A methionine midway along a helix sat at the centre of the binding site on this target, a Crp/Fnr family transcriptional regulator from Bacteroidaceae. The starting binder, an 82-residue minibinder, laid two helices around it. Every structure and binding effect described here came from computation, not from measurement.

Target sequence: MLRTNADFLSYMDALYARQRGKATILCRKFDKGEQLCTQGRRVHYIHVLRQGLVKAYHTEENAKEYILDFFGLGTVLGEEEVLAGRSLYLNTVEAMTAVDAYLVSVEHFHYLCDHDHVFCRLLLTEVSRRMADSTARASFYALYPIRYAFEKLLAAQARQNLELSKSDMASYLGIDIRSLNRLLKEHMNERKTP

Starting binder: MRDDDDDEERREMRELKELVEELYRQTKRYREVLEDQLRKARGSGGGNDPQERFIERQLRQADRYERIFERALERLERKLRR

Predicted starting complex, target first:
Amino acid sequence: MLRTNADFLSYMDALYARQRGKATILCRKFDKGEQLCTQGRRVHYIHVLRQGLVKAYHTEENAKEYILDFFGLGTVLGEEEVLAGRSLYLNTVEAMTAVDAYLVSVEHFHYLCDHDHVFCRLLLTEVSRRMADSTARASFYALYPIRYAFEKLLAAQARQNLELSKSDMASYLGIDIRSLNRLLKEHMNERKTP
Amino acid sequence: MRDDDDDEERREMRELKELVEELYRQTKRYREVLEDQLRKARGSGGGNDPQERFIERQLRQADRYERIFERALERLERKLRR
């Protein structure tokens, strides 16, 4: 649910410190609601979160937003497009809090992928972890009633101290708000009734 | 020994290649699971089922991961050939 990667952040901190005078890795702040990446726009930078939370979502032609995941400390954004050989962002990444991020130009990102095997290992391991988690979510949707996905979401929110709006919860679960309200009511009744 | 030892760098690339090969195999297995799940979801519902659409989105993401690992393997294979 909320993804973090302390090891990747530590590695990025070291890279940033070593670059002095080169400015190949930039730092930038984003306000809550600001888009780090905009679906359909050209990829110029890969972002690595230093602080704060973001959501990544895809907007369909009917204007519905589908949240892919939530990201925090040390996670990378925009890399999947570039690694897959694409030039446009596939998703919008929006700040949920004030955000600090490293910005790595696409050119320097390619350089790191070609010449820094530790960077590449950390990056590809993270991509694999995202794939595994995505498959696990799809498996719950196919094998179990949506209620189980909802309960896993609530447990993750509690464990990670993450407060989501109803809209974000519905978008993450891929259900409408009415269905979410029903699940919330059922959850509240179970806690009150032994 | 050596600070930029060709043997050590090539060993690290071989280890990374092995990791990526495993990740690639995992991606293919996960794709198969998603395809089976999509068939099951379509068999029980209409075309606007939120569950079906969710699985379709996951399949598009799986396609990207597969491409990512394919490209990584090609890059590593070229470097190790020398």

That methionine was the target's M131. Edits were always made to the binder, and each trial was compared with the reference, the best design up to that point.

## Trial 1: F54Q, I55T

Binder F54 lay against target R137, A138 and Y141, while I55 had no lasting contact. Replacing both was predicted to be harmless. Q54 kept only Y141 and T55 stayed free, suggesting that the aromatic ring was dispensable. The starting design remained the reference.

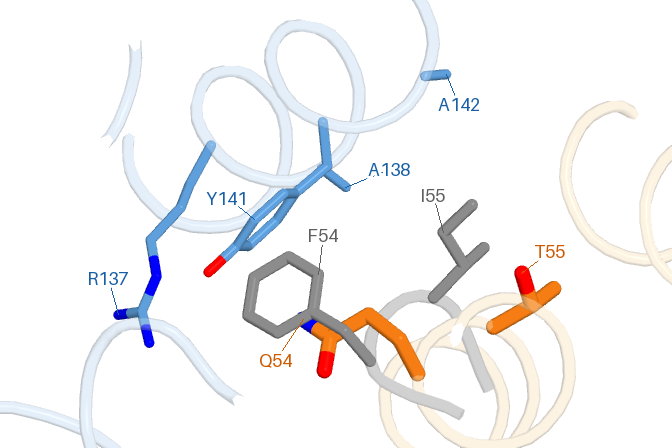
F54Q and I55T near target R137, A138, Y141 and A142, with old side chains gray, new ones orange and target residues blue. These views use one predicted model apiece and draw its polar contacts as dashes; a bond that most other predictions lack is treated as absent in the text.

## Trial 2: L23Y, K79Q

L23 rested on target L124 and S128, and K79 lay on target D114, hydrogen-bonding to its backbone. The pair ranked higher and became the reference. Y23 touched S128, Q79 kept the backbone bond, and new polar links joined binder E9 to target H117 and binder R64 to target E80. The edited residues' own contacts did not explain the gain.

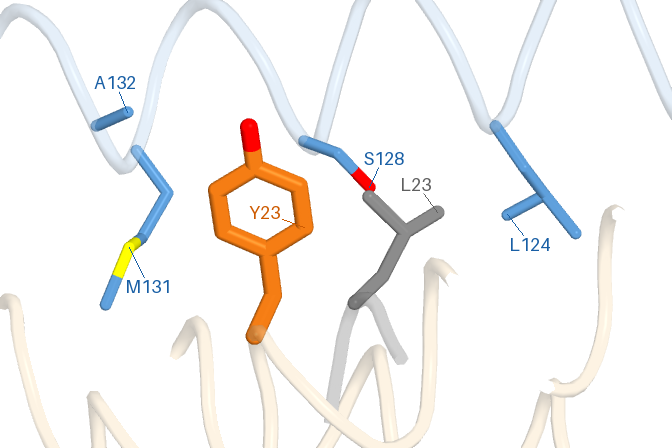
L23Y beside target L124, S128, M131 and A132.

## Trial 3: I68A, F69L

I68 sat among target E80, L83, A84 and V127, and F69 covered V127, S128 and M131. The variant came out far behind in the prediction, and could not be placed reliably on the target. Shrinking both neighbours probably hollowed out a hydrophobic core.

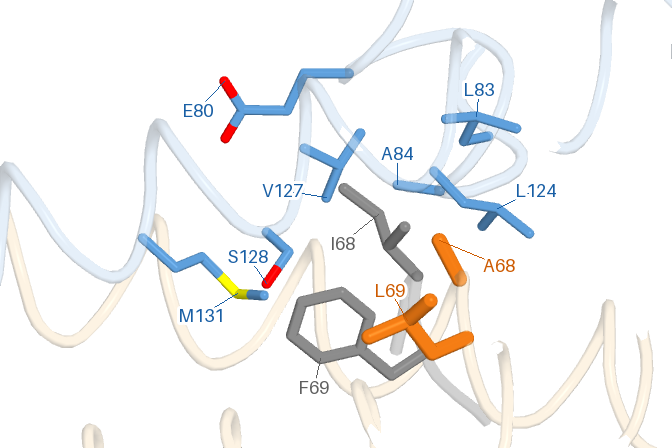
I68A and F69L with target E80, L83, A84, V127 and M131.

## Trial 4: Y65W, F69M

Y65 hydrogen-bonded to target E80 and lay across V127, R130 and M131, with F69 alongside. The ranking was essentially unchanged, and the reference stood. W65 preserved the tyrosine's contacts and reached S134, while M69 still met V127 and M131. The patch apparently accepted other large hydrophobic side chains.

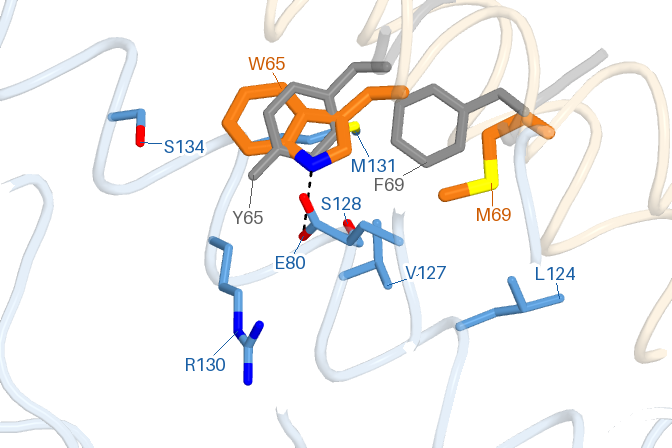
Y65W and F69M against target E80, V127, R130 and M131.

## Trial 5: L16I, T27A, Y30W, Y65F

L16 touched target C120, R121 and L124, T27 grazed M131, Y30 rested on T135, and Y65 bonded to E80. The set was predicted to be harmless and was not kept. I16 retained only R121, A27 still grazed M131, and W30 spread over M131, S134 and T135. F65 packed as before without its hydroxyl, so the ring seemed to matter more than the hydrogen bond.

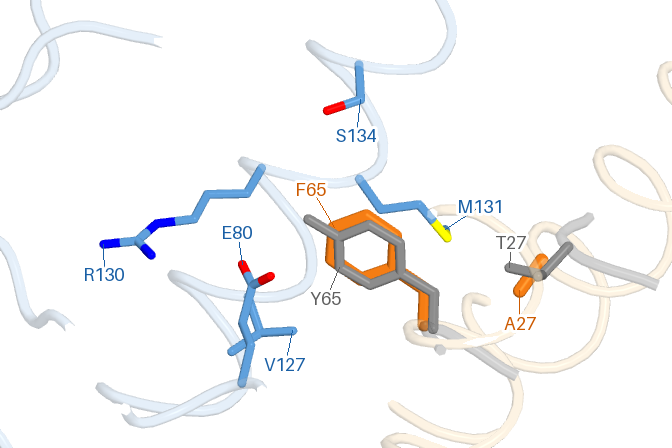
Y65F and T27A near target E80, V127, R130 and M131.

## Trial 6: Q61M, Y65F, L76D

Q61 hydrogen-bonded to target S134, Y65 to E80, and L76 brushed L124. This combination ranked lower. Both hydrogen bonds went, D76 found no partner, and binder A72 left L124. Since Y65F had been tolerated, suspicion fell on the nonpolar M61 or on placing a carboxylate near a leucine.

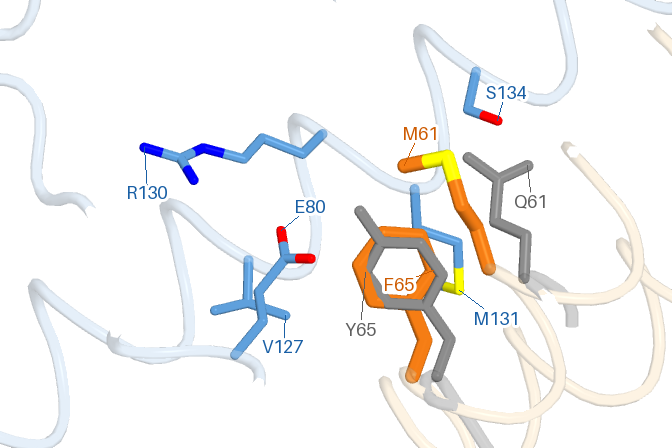
Y65F and Q61M with target E80, R130, M131 and S134.

## Trial 7: R53Y, F54I, R64A, R67G

R53 skimmed target N62, F54 touched A138, R64 paired with E80 and lay on L90, and R67 rested on A84. Together the edits were predicted to be harmful. Y53 gained H58, E60 and Y66, and I54 met Y141, but the salt bridge vanished, G67 touched nothing, and binder I68 slipped off E80 and A84. Glycine may have loosened the helix beside that isoleucine.

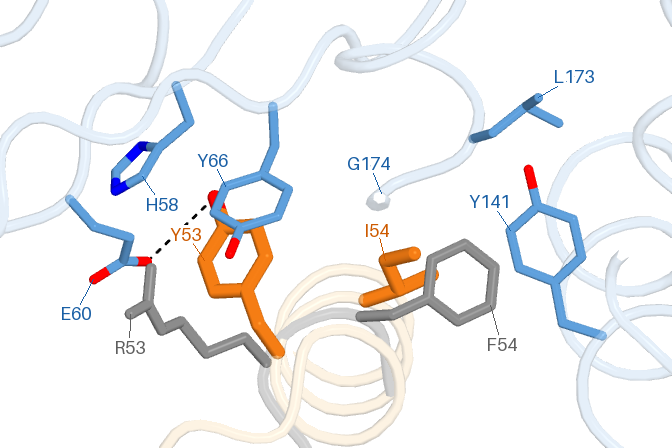
F54I and R53Y near target H58, E60, Y66 and Y141, with the old binder laid onto the new pose.

## Trial 8: K28L, S44A, P50R, Q61R

K28, loop residue S44 and P50 had no regular target partners, while Q61 bonded to S134. The variant came out ahead in the prediction, and all four edits were carried forward. L28 and A44 stayed clear of the target, R50 reached I146 and G174, and R61 lay on L68. Binder Y23 also gained a hydrogen bond to T125. The long arginines plausibly widened the interface, though neither was tested alone.

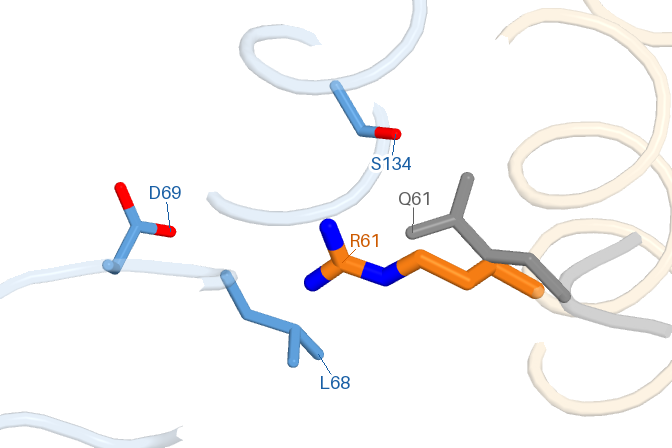
Q61R among target L68, D69 and S134.

## Trial 9: Y23K, L34F

Y23 now covered target L124, T125 and S128, while L34 only skimmed T135 and A138. With these replaced, the design ranked lower. F34 settled on A138, but K23 kept only S128, and binder F69 lost L124. A charged side chain probably made a poor cover for that leucine.

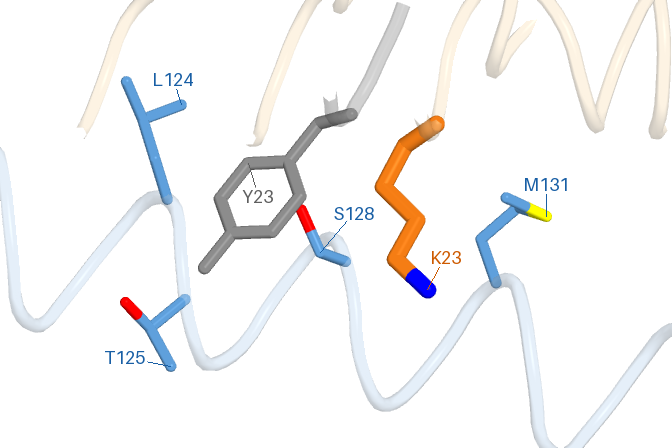
Y23K beside target L124, T125, S128 and M131.

## Trial 10: R64V, Y65F

R64 formed a salt bridge with target E80 and touched A84 and L90, and Y65 also bonded to E80. The edits made no real difference to the ranking and were dropped. V64 kept L90 and F65 kept its packing, so neither polar link to E80 appeared essential.

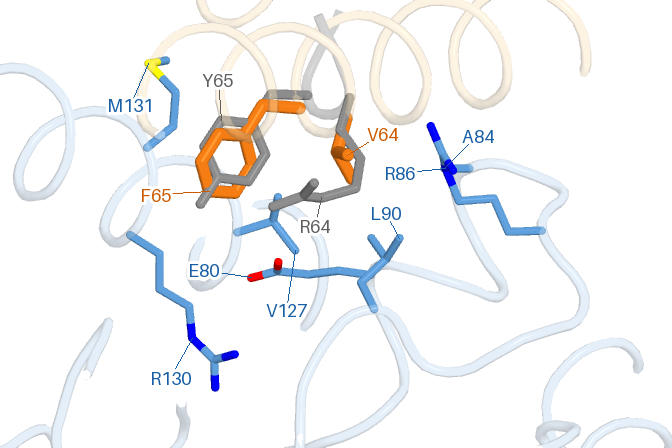
Y65F and R64V around target E80, A84, L90 and M131.

## Trial 11: E9Y, Y23L, Q37H, F69V

E9 grazed target H117, Y23 spanned L124, T125 and S128, Q37 touched A142, and F69 lay over L124, V127, S128 and M131. The prediction put this variant level with the reference, which stayed. V69 lost steady contact, but Y9 packed against H117, H37 bonded to S139, and L23 held L124 and S128. Those gains may have offset the loss. Tolerance of valine at 69 also pointed to I68A as the likelier problem in trial 3.

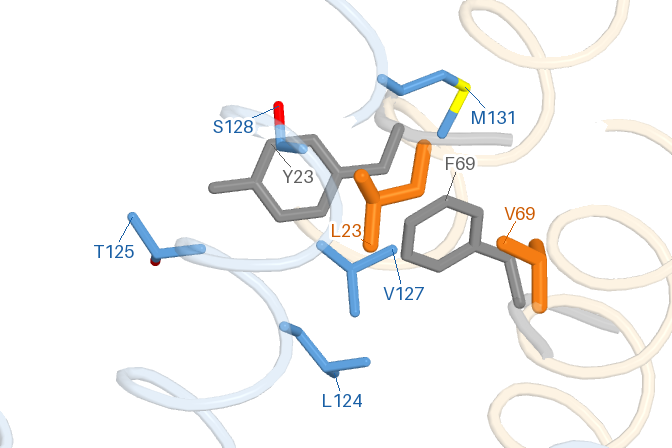
Y23L and F69V with target L124, T125, V127, S128 and M131.

## Trial 12: L16E, L19Y, Q51Y

L16 lay against target C120 and R121, L19 touched R121, and Q51 hydrogen-bonded to the backbone of Y141. These edits were predicted to be very harmful. E16 kept only R121, Y19 lost contact, and Y51 traded the backbone bond for packing on Y141 and A142. Binder Y23 also left L124 and T125, suggesting that the first helix sat less snugly.

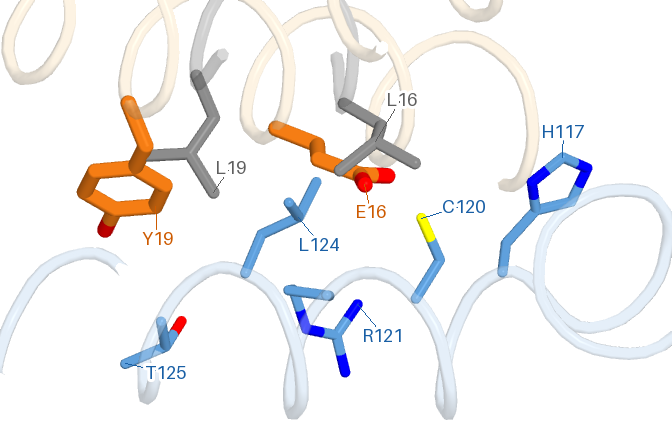
L16E and L19Y near target H117, C120, R121 and L124.

## Trial 13: L16Y, R67H

L16 sat on target C120 and R121, and R67 on A84. The design ranked much lower. Y16 kept both partners and added a bond to the C120 backbone, and H67 still touched A84, but binder R50, R61 and I68 lost contacts. A bulky ring at 16 may have shifted the binder, although the local contacts showed no fault.

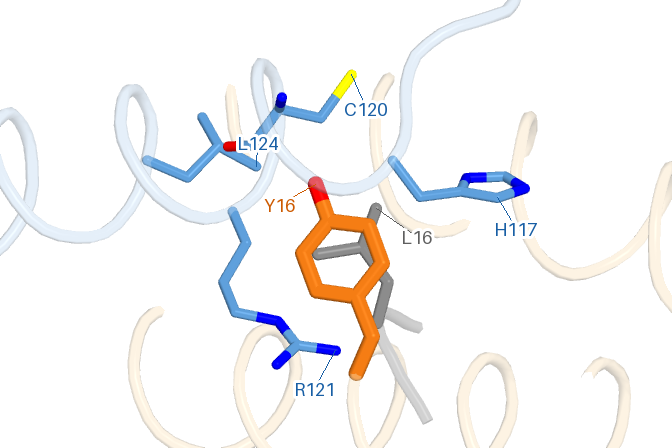
L16Y against target H117, C120, R121 and L124.

## Trial 14: L16W, R50W, Q51I

L16 packed against target C120 and R121, R50 reached I146 and G174, and Q51 held the Y141 backbone. This variant fell far behind in the prediction. W16 added L124 and W50 spread over Y66, Y141, L173 and G174, yet I51 lost the backbone bond and binder M13 left H117. Crowding at 16 or the missing bond could have outweighed the extra packing.

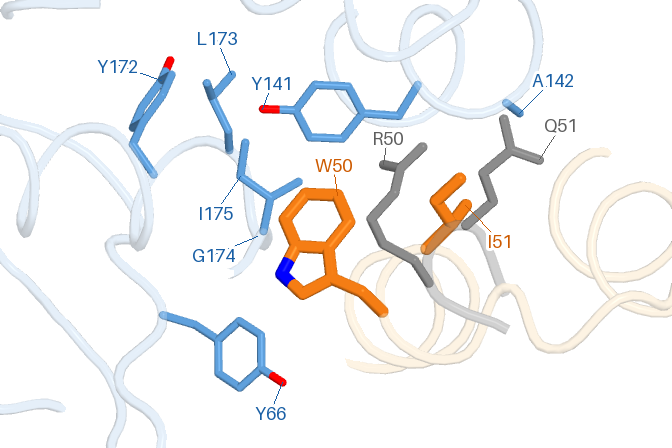
R50W and Q51I among target Y66, Y141, L173 and G174.

## Trial 15: T27A, F54Q, R67E

T27 touched target M131, F54 lay on R137, A138 and Y141, and R67 rested on A84. The set was predicted to be helpful and became the reference. A27 kept M131, Q54 kept Y141, and E67 stayed on A84 while forming a salt bridge with target R86. T27A and F54Q had each appeared in neutral trials, so the charge reversal was the likeliest contributor, though it was never isolated.

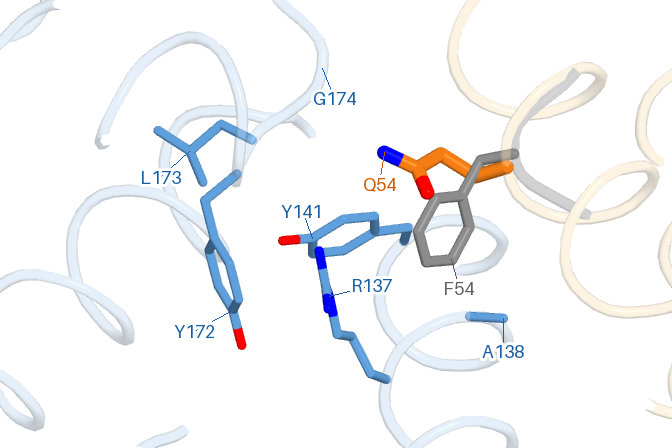
F54Q beside target R137, A138 and Y141.

## Trial 16: Y23I, R61T, L76M

Y23 covered target L124, T125 and S128, R61 now paired with D69, and L76 had no stable contact. The result ranked far lower. I23 touched S128 and M131, T61 lost the salt bridge, and M76 merely brushed L124. Leucine had been tolerated at 23, so isoleucine's branched shape or the loss of R61 seemed more relevant than the missing tyrosine hydroxyl.

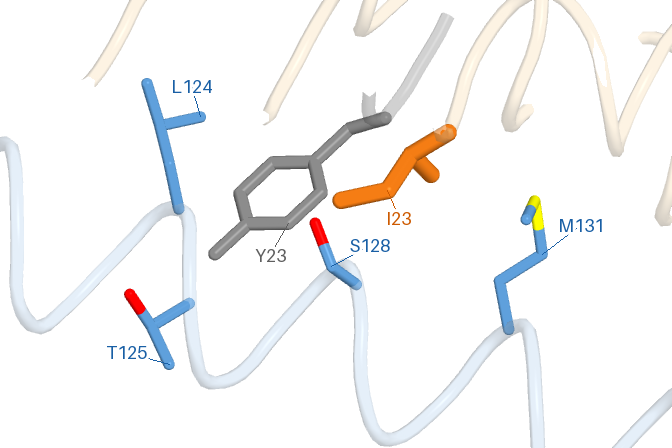
Y23I with target L124, T125, S128 and M131.

## Trial 17: L16I, Y30F, Q58N

L16 touched target C120 and R121, Y30 lay along M131, A132 and T135, and Q58 hydrogen-bonded to S134 and T135. These conservative edits came out behind in the prediction. I16 moved toward H117, F30 shifted to S134 and T135, and N58 only grazed A138. As L16I had been tolerated before, a plausible cause was that asparagine was too short to make glutamine's bonds.

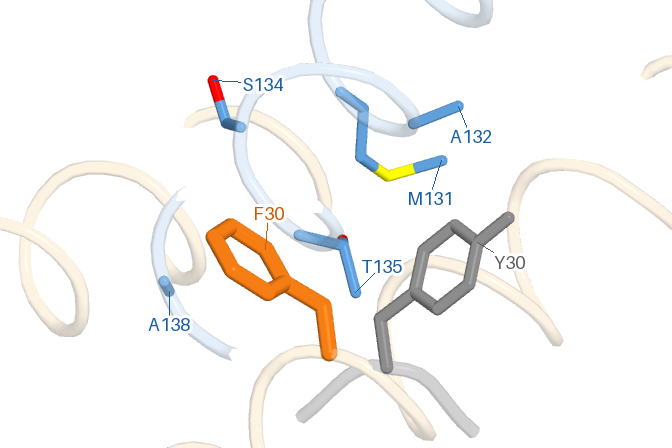
Y30F near target M131, A132, S134 and T135.

## Trial 18: E15D, L19M, I68K

E15 had no target partner, L19 skimmed R121 and T125, and I68 nestled among E80, L83, A84 and V127. The combination was predicted to be severely harmful, and no trustworthy binding position emerged. Putting a charge into the largely nonpolar pocket around 68 was the probable cause, echoing trial 3.

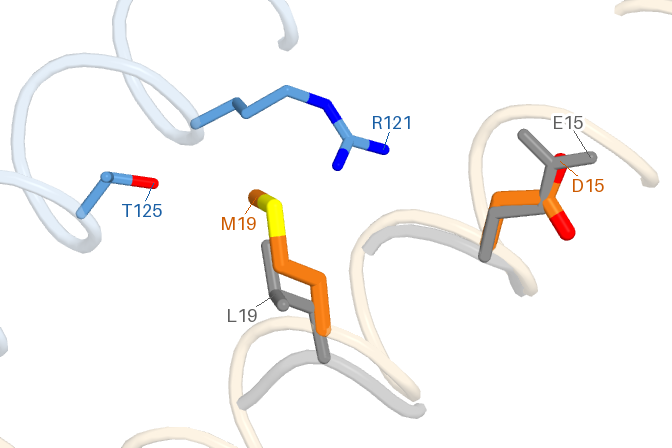
L19M and E15D near target R121 and T125, with the variant laid onto the earlier design's pose.

## The final design

The best design came from trial 15 and carried L23Y, T27A, K28L, S44A, P50R, F54Q, Q61R, R67E and K79Q. It ranked far above the start, with a confidently predicted interface.

Final binder: MRDDDDDEERREMRELKELVEEYYRQALRYREVLEDQLRKARGAGGGNDRQERQIERQLRRADRYEEIFERALERLERQLRR

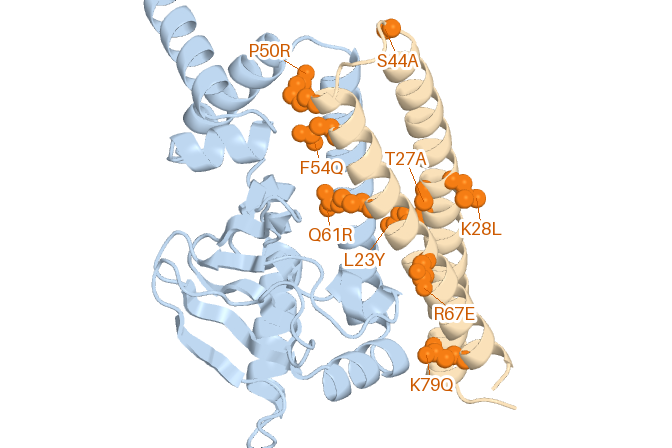
The final complex, with the target pale blue, the binder pale orange and side chains differing from the start shown as orange spheres.

## What this target wants

The predictions favored a hydrophobic core over target L83, A84, V127 and M131, with isoleucine at binder position 68 and an aromatic ring at 65. Position 69 was more forgiving. Along the first helix they favored leucine, or possibly isoleucine, at 16, leucine at 19, tyrosine or leucine at 23, and tyrosine or tryptophan at 30.

Around that core they favored polar side chains with enough reach: Q51 to the target's Y141 backbone, Q58 to S134 and T135, R61 to D69, E67 to R86, and R50 toward I146. Hydrogen bonds and salt bridges to target E80 looked optional.

Because edits came in groups, the cautions are inferences. The predictions argued against a small or charged residue at 68, an acid or large ring at 16, lysine or isoleucine at 23, glycine at 67, and giving up the polar groups or reach of 51, 58 and 61.